# Binder variants against a DUF6455 domain-containing protein

The target is a DUF6455 domain-containing protein from Rhodobacterales.

Target sequence: MPRLGQIMTHFRLVQQMGKTTGTDVVAAHRKGYLSQQDWADMIEFCRGCSWAKECPNWLSRHHAASNAPEACINQQRFAALKALQEQEMR

Starting binder: SMVKDAVEDLEMMVVAVEYLPTDEMMKDAVDFAGGVVEAMIENQGKLSKKEVRRYKRELIELINRLMKVLRKHKKKKLLKMAKKILKRLIEKVN

Folding the sequences together gives this model.
């Protein structure tokens, strides 16, 4: 069973993934698309992610990406938030 | 701007710690808040007066929210540190 990381480690990974994929989590929170619970859940999901050991390597190789990799446990949440963000820009 | 990004990062850290107040999160949030205040002090000259007033107000609110979490969880040492950070922000940022 993979070791669960420290919660701050995963906070930073989730935050960096948002920045790398162009998903503005701050705006999403302020607009009500991402509650406090939703944000905390993303961090907790990342703590349980089997890919988390490789995530820093992926992030170091990608300064920008259209989508989080499928291996990221939060991939679907990032995609949903980005879709809402882009829909508002139309 | 660098100050805007730092304030936004602190906001999301406070959002997380209010829901998941682990000892590690509380300590790191206080340390990060201190760093953001120092960045504000160092870079306020590059901001308009309106921006300085806005970010100062936002930082005061975020530090107060963090202090509320620290009081609830009886973190006396961290609370003392947060109070010093708040005092420094008020005294050094116009």
């Amino acid at each position: 069973m993979p070791r669960l990381g420290q919660i701050m480690t995963h906070f930073r990974l989730v935050q960096q993934m948002g920045k790398t994929t162009g998903t503005d989590v701050v705006a999403a929170h302020r607009k009500g698309y991402l509650s406090q619970q939703d944000w905390a859940d993303m961090i907790e999901f990342c703590r349980g992610c089997s890919w988390a050991k490789e995530c820093p390597n992926w992030l170091s190789r990608h300064h920008a990406a259209s989508n989080a990799p499928e291996a990221c446990i939060n991939q679907q949440r990032f995609a949903a938030l980005k879709a809402l963000q882009e829909q508002e820009m139309r | 701007s660098m100050v805007k990004d730092a304030v936004e990062d602190l906001e999301m850290m406070v959002v997380a710690v209010e829901y998941l107040p682990t000892d590690e999160m509380m300590k790191d949030a206080v340390d990060f808040a201190g760093g953001v205040v120092e960045a504000m002090i160092e870079n306020q000259g590059k901001l308009s007066k309106k921006e300085v007033r806005r970010y100062k107000r936002e930082l005061i609110e975020l530090i107060n929210r963090l202090m509320k979490v620290l009081r609830k969880h009886k973190k006396k040492k961290l609370l003392k540190m947060a109070k010093k950070i708040l005092k420094r922000l008020i005294e050094k940022v116009n």

Every structure and outcome here comes from a model's prediction, not from an experiment.

## The binder's first helix and the surface beyond it

Here's what M12F does to the starting binder: it sharply lowers predicted affinity. Binder Met12, on the first helix, nestles among target Val25, Val26, His29 and Trp39, and its backbone hydrogen-bonds to Trp39. With phenylalanine there, the binder can no longer be placed reliably on the target. Both residues are hydrophobic, so the rigid ring probably fits this pocket less well than the flexible methionine. The starting binder remains the current lead.

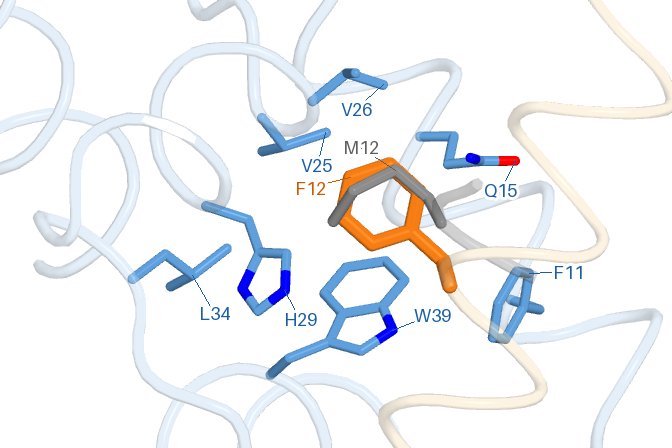
M12F is shown with the old side chain in gray, the new one in orange, and target residues including Val25, Val26, His29 and Trp39 in blue. The close-ups each come from a single predicted structure, whose polar contacts are dashed; only those that persist from model to model count as bonds in the text.

Within the binder, the M12V change greatly decreases predicted affinity for the target. No dependable bound arrangement emerges, so there are no new contacts to inspect. Valine is short and branches near the backbone, and it likely cannot reach as far into the pocket as methionine.

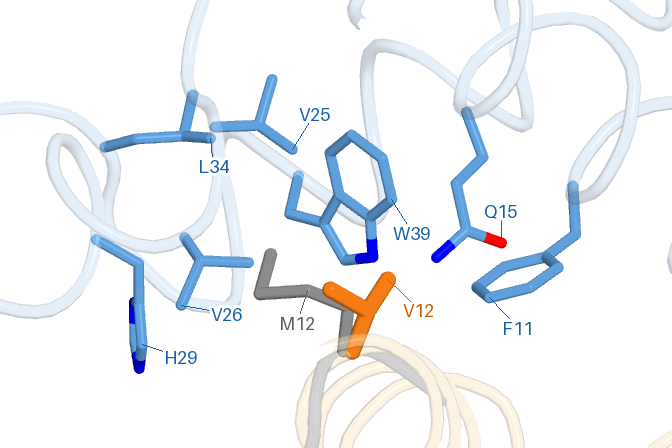
The M12V variant is laid onto the earlier design's pose, beside target Val25, Val26, His29 and Trp39.

E11D is evaluated for its effect on binding, and the predicted call is unfavorable. Binder Glu11 forms a salt bridge with target Arg30, and aspartate keeps it, while binder Leu20 loses contact with target Ile7. The shorter side chain may form the bridge with poorer geometry, although the contacts do not show this.

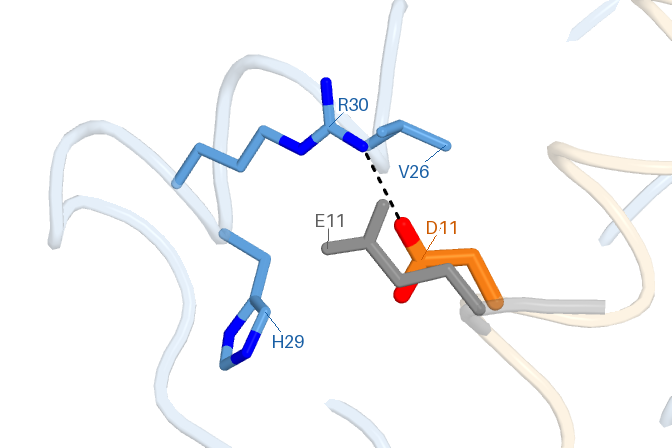
E11D is shown with target Val26, His29 and Arg30.

If E18L is engineered into the binder, the target is expected to find it a looser partner. Binder Glu18 hydrogen-bonds to target Gln36, whereas leucine only grazes that residue. Binder Leu20 also trades target Ile7 for Ile43. A nonpolar side chain offers the glutamine amide no bonding partner, which may contribute to the decline.

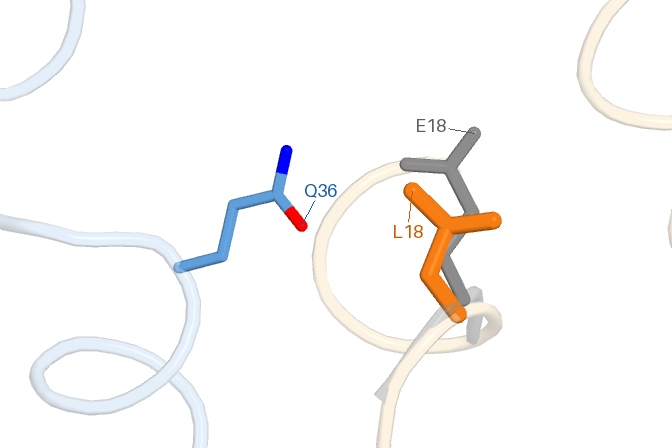
E18L is shown next to target Gln36.

Here's what K4E does to the binder: it leaves predicted affinity about the same. Neither lysine nor glutamate makes a lasting target contact from this spot near the start of the first helix, which probably explains why reversing the charge matters so little. The mutation is not carried forward.

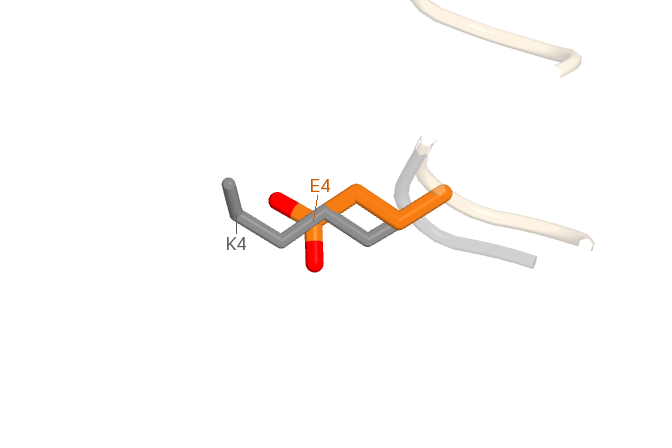
K4E is shown with no target residue close enough to draw.

The E8I change decreases the binder's computed affinity for the target. Binder Glu8 rests against target Val26, and so does isoleucine. Farther away, binder Tyr19, Leu20 and Met25 lose their respective contacts with target Ala40, Ile7 and Met8. A hydrophobic residue might seem the natural neighbor for valine, and the local contacts do not explain why it fares worse.

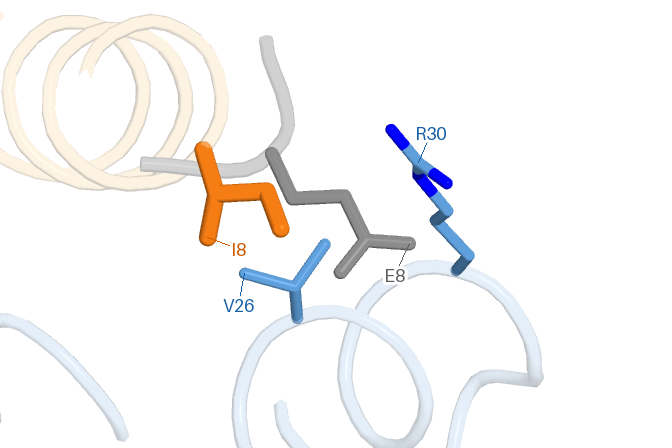
E8I is shown with target Val26 and Arg30.

For E18Q, the predicted effect on binding is unfavorable. Glutamine preserves the hydrogen bond from binder position 18 to target Gln36, though binder Leu20 slips off target Ile7. The hydrogen bond alone is therefore not enough. Leucine and glutamine both remove a negative charge, which suggests that the carboxylate itself is useful here.

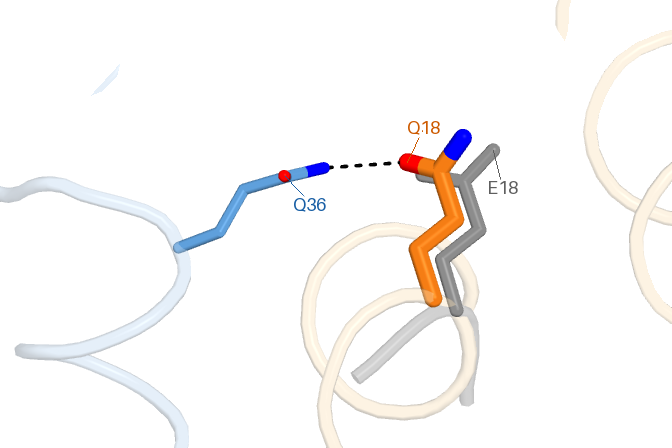
E18Q is shown beside target Gln36.

With E11K built in, the binder is predicted to be a looser partner. The salt bridge to target Arg30 disappears, and lysine only brushes target Val26 and His29. Binder Leu20 again parts from target Ile7. A positive charge near arginine is probably unwelcome, and together with E11D this suggests that both charge and reach matter at position 11.

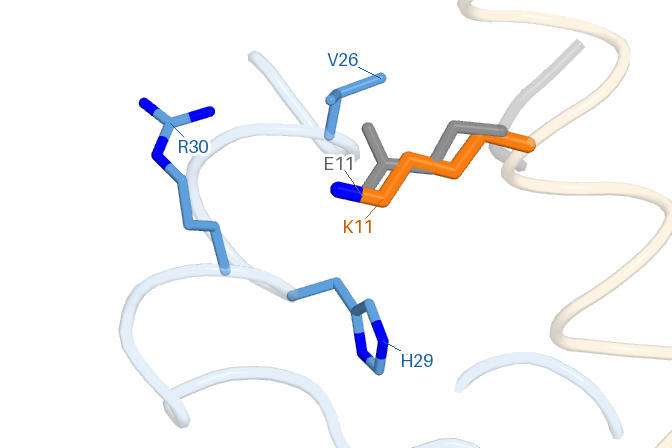
E11K is shown with target Val26, His29 and Arg30.

Here's what G45K does: it keeps modelled affinity roughly unchanged. Position 45, on the binder's second helix, has no persistent target contact as either glycine or lysine. Binder Leu20 loses target Ile7 in this trial too, so that loss alone is a poor explanation for the earlier declines. The starting binder is still the current lead.

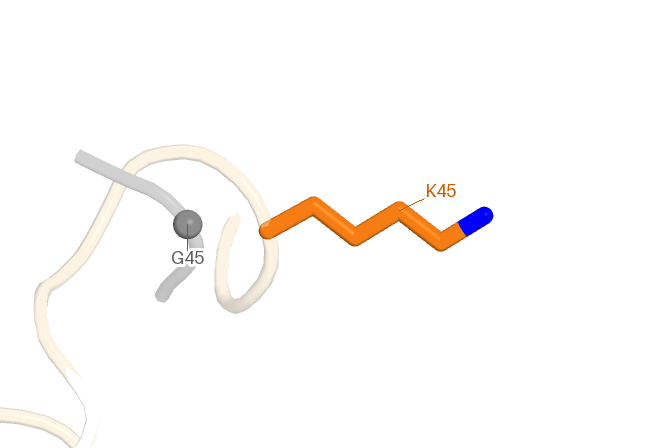
G45K is shown with no target residue near enough to appear.

## Around target His29 and Trp39

Within the binder, the M12R change causes a large drop in predicted affinity. Methionine's fit against target Val25, Val26, His29 and Trp39 gives way to a complex with no well-defined arrangement. Arginine is long and flexible, but its bulky, charged tip is probably costly to bury in this mostly nonpolar pocket.

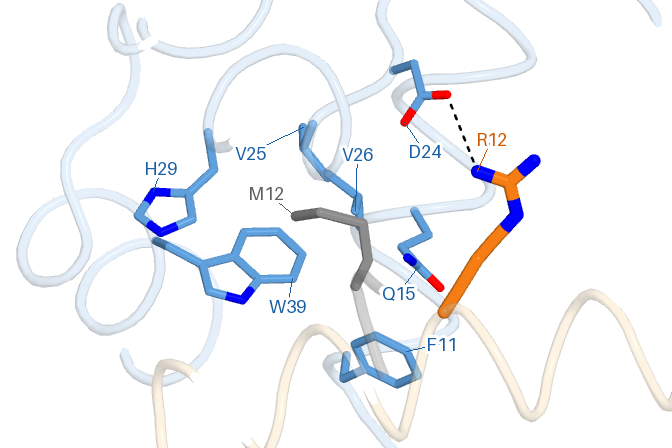
M12R is shown among target residues including Asp24, Val25, Val26, His29 and Trp39.

V15Y is evaluated for its effect on binding, and the computed call is about neutral. Binder Val15, on the first helix, lies against target His29, Gln36 and Trp39. Tyrosine keeps those neighbors, reaches target Leu34 and Ser35, and hydrogen-bonds to the backbone of Leu34 and Gln36, while its own backbone also bonds to Gln36. Binder Glu11 and Met12 gain contacts with target His29 and Gln15, respectively.

Meanwhile, binder Tyr19, Leu20 and Met25 let go of target Ala40, Ile7 and Met8. Gains and losses may cancel, so a richer local network need not mean tighter predicted binding. The mutation is not kept.

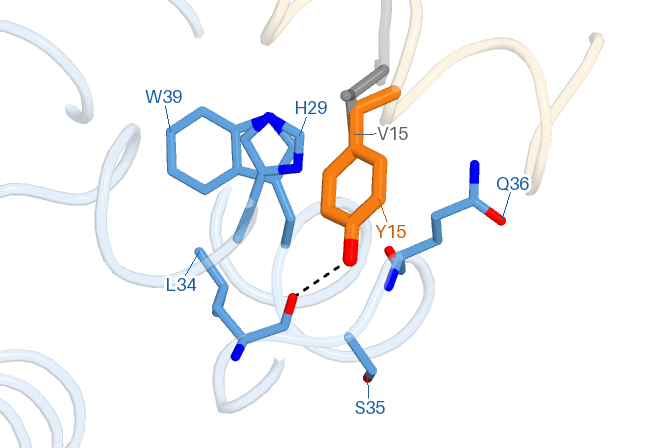
V15Y is shown with target His29, Leu34, Ser35, Gln36 and Trp39.

If M12T is engineered into the binder, the target is expected to find it a far looser partner. The variant has no trustworthy placement on the target. Threonine is short, branched and polar, and probably leaves methionine's pocket underfilled. Aromatic, charged and small replacements all fare badly at binder position 12, suggesting a need for a long, slender, nonpolar side chain.

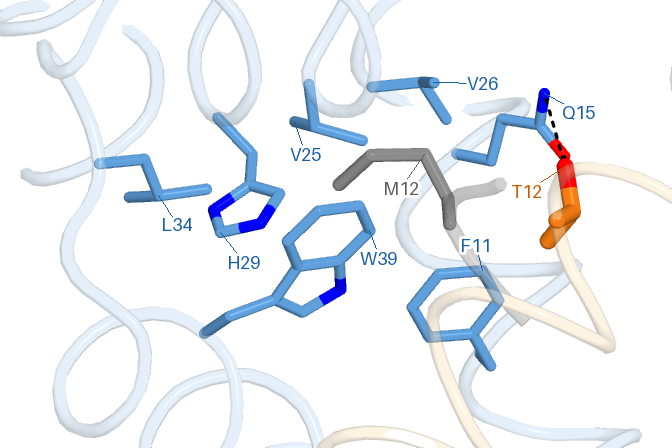
M12T is shown among target residues including Val25, Val26, His29 and Trp39.

## The binder's second helix and target Ile7

Here's what D28I does to the binder: it raises predicted affinity. Binder Asp28 holds a charged group against the nonpolar target Met8. Isoleucine instead leans on target Ile7, and binder Phe32 comes into contact with Met8. Binder Asp9 gives up its salt bridge to target Lys19, and binder Leu20 and Met25 lose target Ile7 and Met8, respectively. Covering this greasy patch with nonpolar side chains appears to outweigh those losses. The D28I variant becomes the current lead.

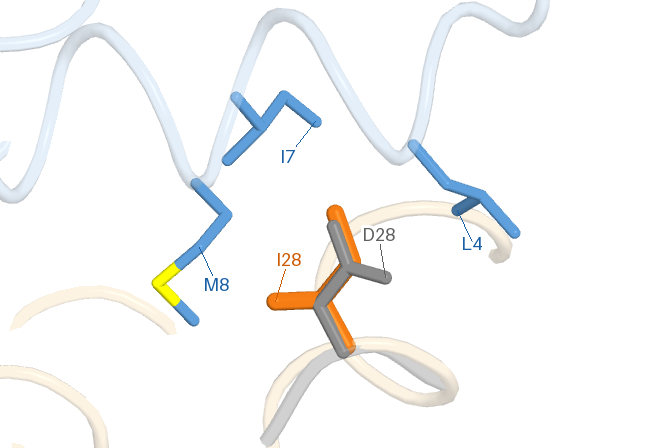
D28I is shown with the old binder laid onto the new pose, near target Leu4, Ile7 and Met8.

Within the current lead, the M25Y change increases predicted affinity for the target. Binder Met25 touches only target Ile7 at this stage. Tyrosine retains that contact, extends to target Glu44 and hydrogen-bonds to it. It seems suited to a boundary between nonpolar and charged surface, offering a ring to one and a hydroxyl to the other. The current lead now carries both D28I and M25Y.

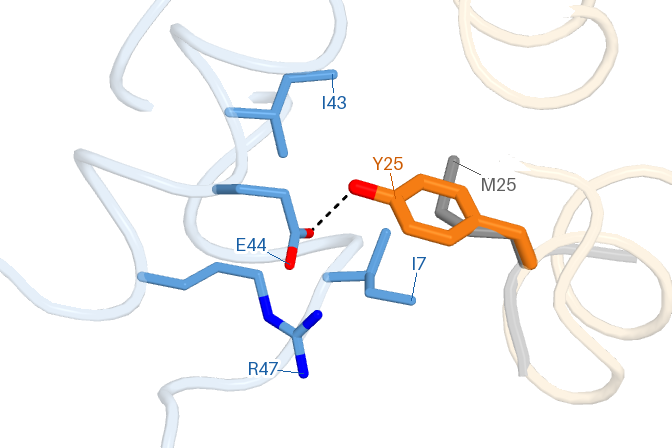
M25Y is shown with target Ile7, Ile43, Glu44 and Arg47.

Y25F is evaluated against the current lead, and the predicted effect on binding is unfavorable. Phenylalanine still meets target Ile7 and Glu44 and adds Ile43, but it cannot hydrogen-bond to Glu44. Elsewhere, binder Tyr19 gains a hydrogen bond to target Gln37, and binder Asp9 leaves target Phe11. Because the mutation removes only the hydroxyl, that group probably supplies part of tyrosine's advantage. Binder Tyr25 stays.

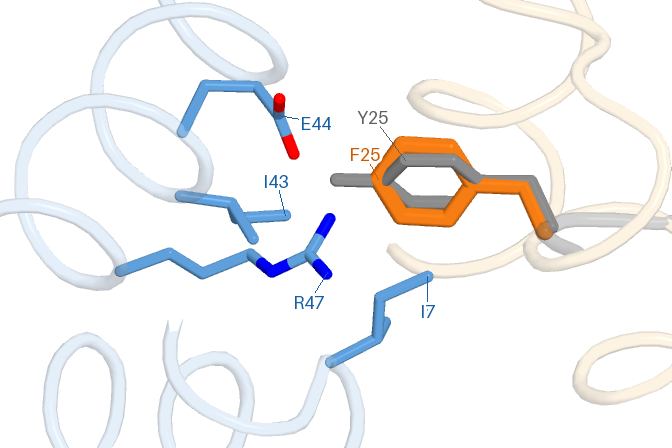
Y25F is shown with target Ile7, Ile43, Glu44 and Arg47.

## The edges of the interface

If Y19P is engineered into the current lead, the target is expected to find it much the same partner. Binder Tyr19, at the end of the first helix, sits against target Gln36, Gln37 and Ala40, and proline keeps only the glutamines. The backbone of binder Val15 gains a hydrogen bond to target Gln36, binder Ile28 reaches target Met8, and binder Asp9 loses target Phe11. Proline often disrupts helices, but may be tolerated because this one is already ending. The mutation is not adopted.

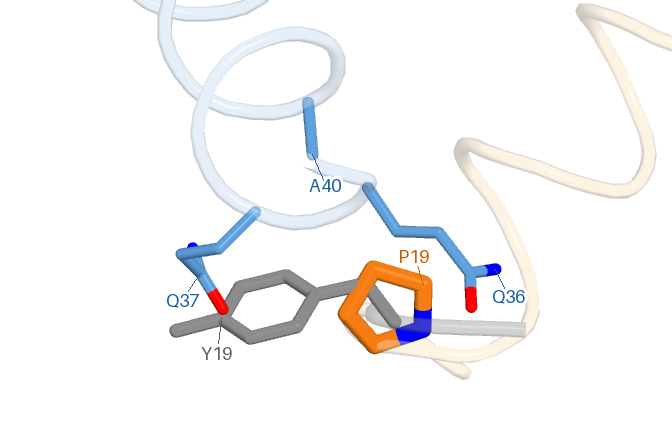
Y19P is shown with target Gln36, Gln37 and Ala40.

Here's what D5A does to the current lead: it leaves computed affinity essentially unchanged. Neither aspartate nor alanine engages the target consistently from this early position in the first helix. Binder Asp9 again loses target Phe11, at no evident cost. The current lead keeps Asp5.

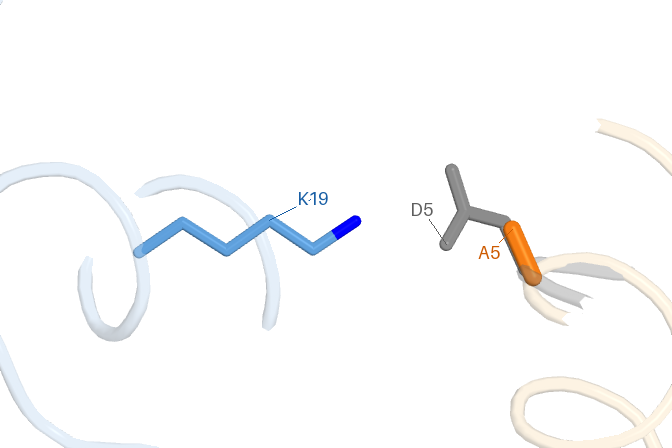
D5A is shown near target Lys19.

Within the current lead, the R65Y change greatly decreases predicted affinity. Binder Arg65, on the third helix, makes only glancing contact with target Gln36. Tyrosine hydrogen-bonds to that glutamine, as does the backbone of binder Val15, but binder Glu18 loses its own bond to it. Target Ala40 shifts from binder Tyr19 to Ala16 and Leu20, and binder Asp9 leaves target Phe11. Displacing binder Glu18 may contribute, as may removing arginine's charge, but the contacts do not fully explain so large a drop. The mutation is left out.

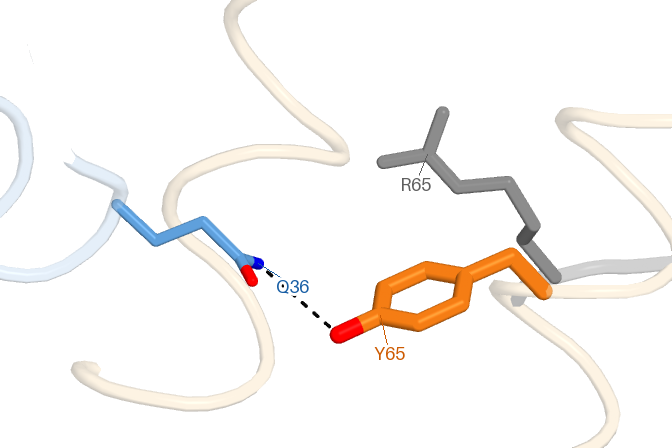
R65Y is shown beside target Gln36.

## The interface as a whole

The best design in the series carries D28I and M25Y. It is predicted to bind far better than the starting binder, and its interface is modelled with confidence.

Final binder: SMVKDAVEDLEMMVVAVEYLPTDEYMKIAVDFAGGVVEAMIENQGKLSKKEVRRYKRELIELINRLMKVLRKHKKKKLLKMAKKILKRLIEKVN

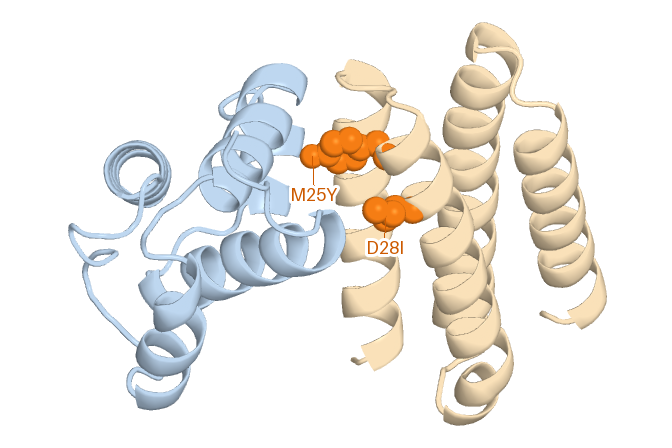
The whole final complex is shown with the target in pale blue, the binder in pale orange, and the side chains that differ from the start as orange spheres.

## What this target wants from a binder

The predictions favor methionine at binder position 12, where in the final design it sits among target Phe11, Val25, Val26, His29 and Trp39. They also favor glutamate at binder positions 11 and 18, facing target Arg30 and Gln36, and prefer glutamate to isoleucine at position 8. Binder Asp9 pairs with target Arg12 and Gln15, Met13 lies on target Met8 and Phe11, and Glu24 bridges to target Arg47, but no trial tests alternatives at those positions.

On the second helix, the predictions favor nonpolar cover for target Ile7 and Met8, supplied by binder Ile28 and Phe32. Binder position 25 does best with tyrosine, which touches target Ile7 while hydrogen-bonding to target Glu44.

The changes to avoid, on these predictions, are replacing binder Met12, shortening Glu11 or reversing its charge, neutralizing Glu18, leaving aspartate at position 28, removing the hydroxyl of Tyr25, and putting tyrosine at position 65. Binder positions 4, 5, 15, 19 and 45 each accept the one substitution tried, with no clear change in predicted affinity.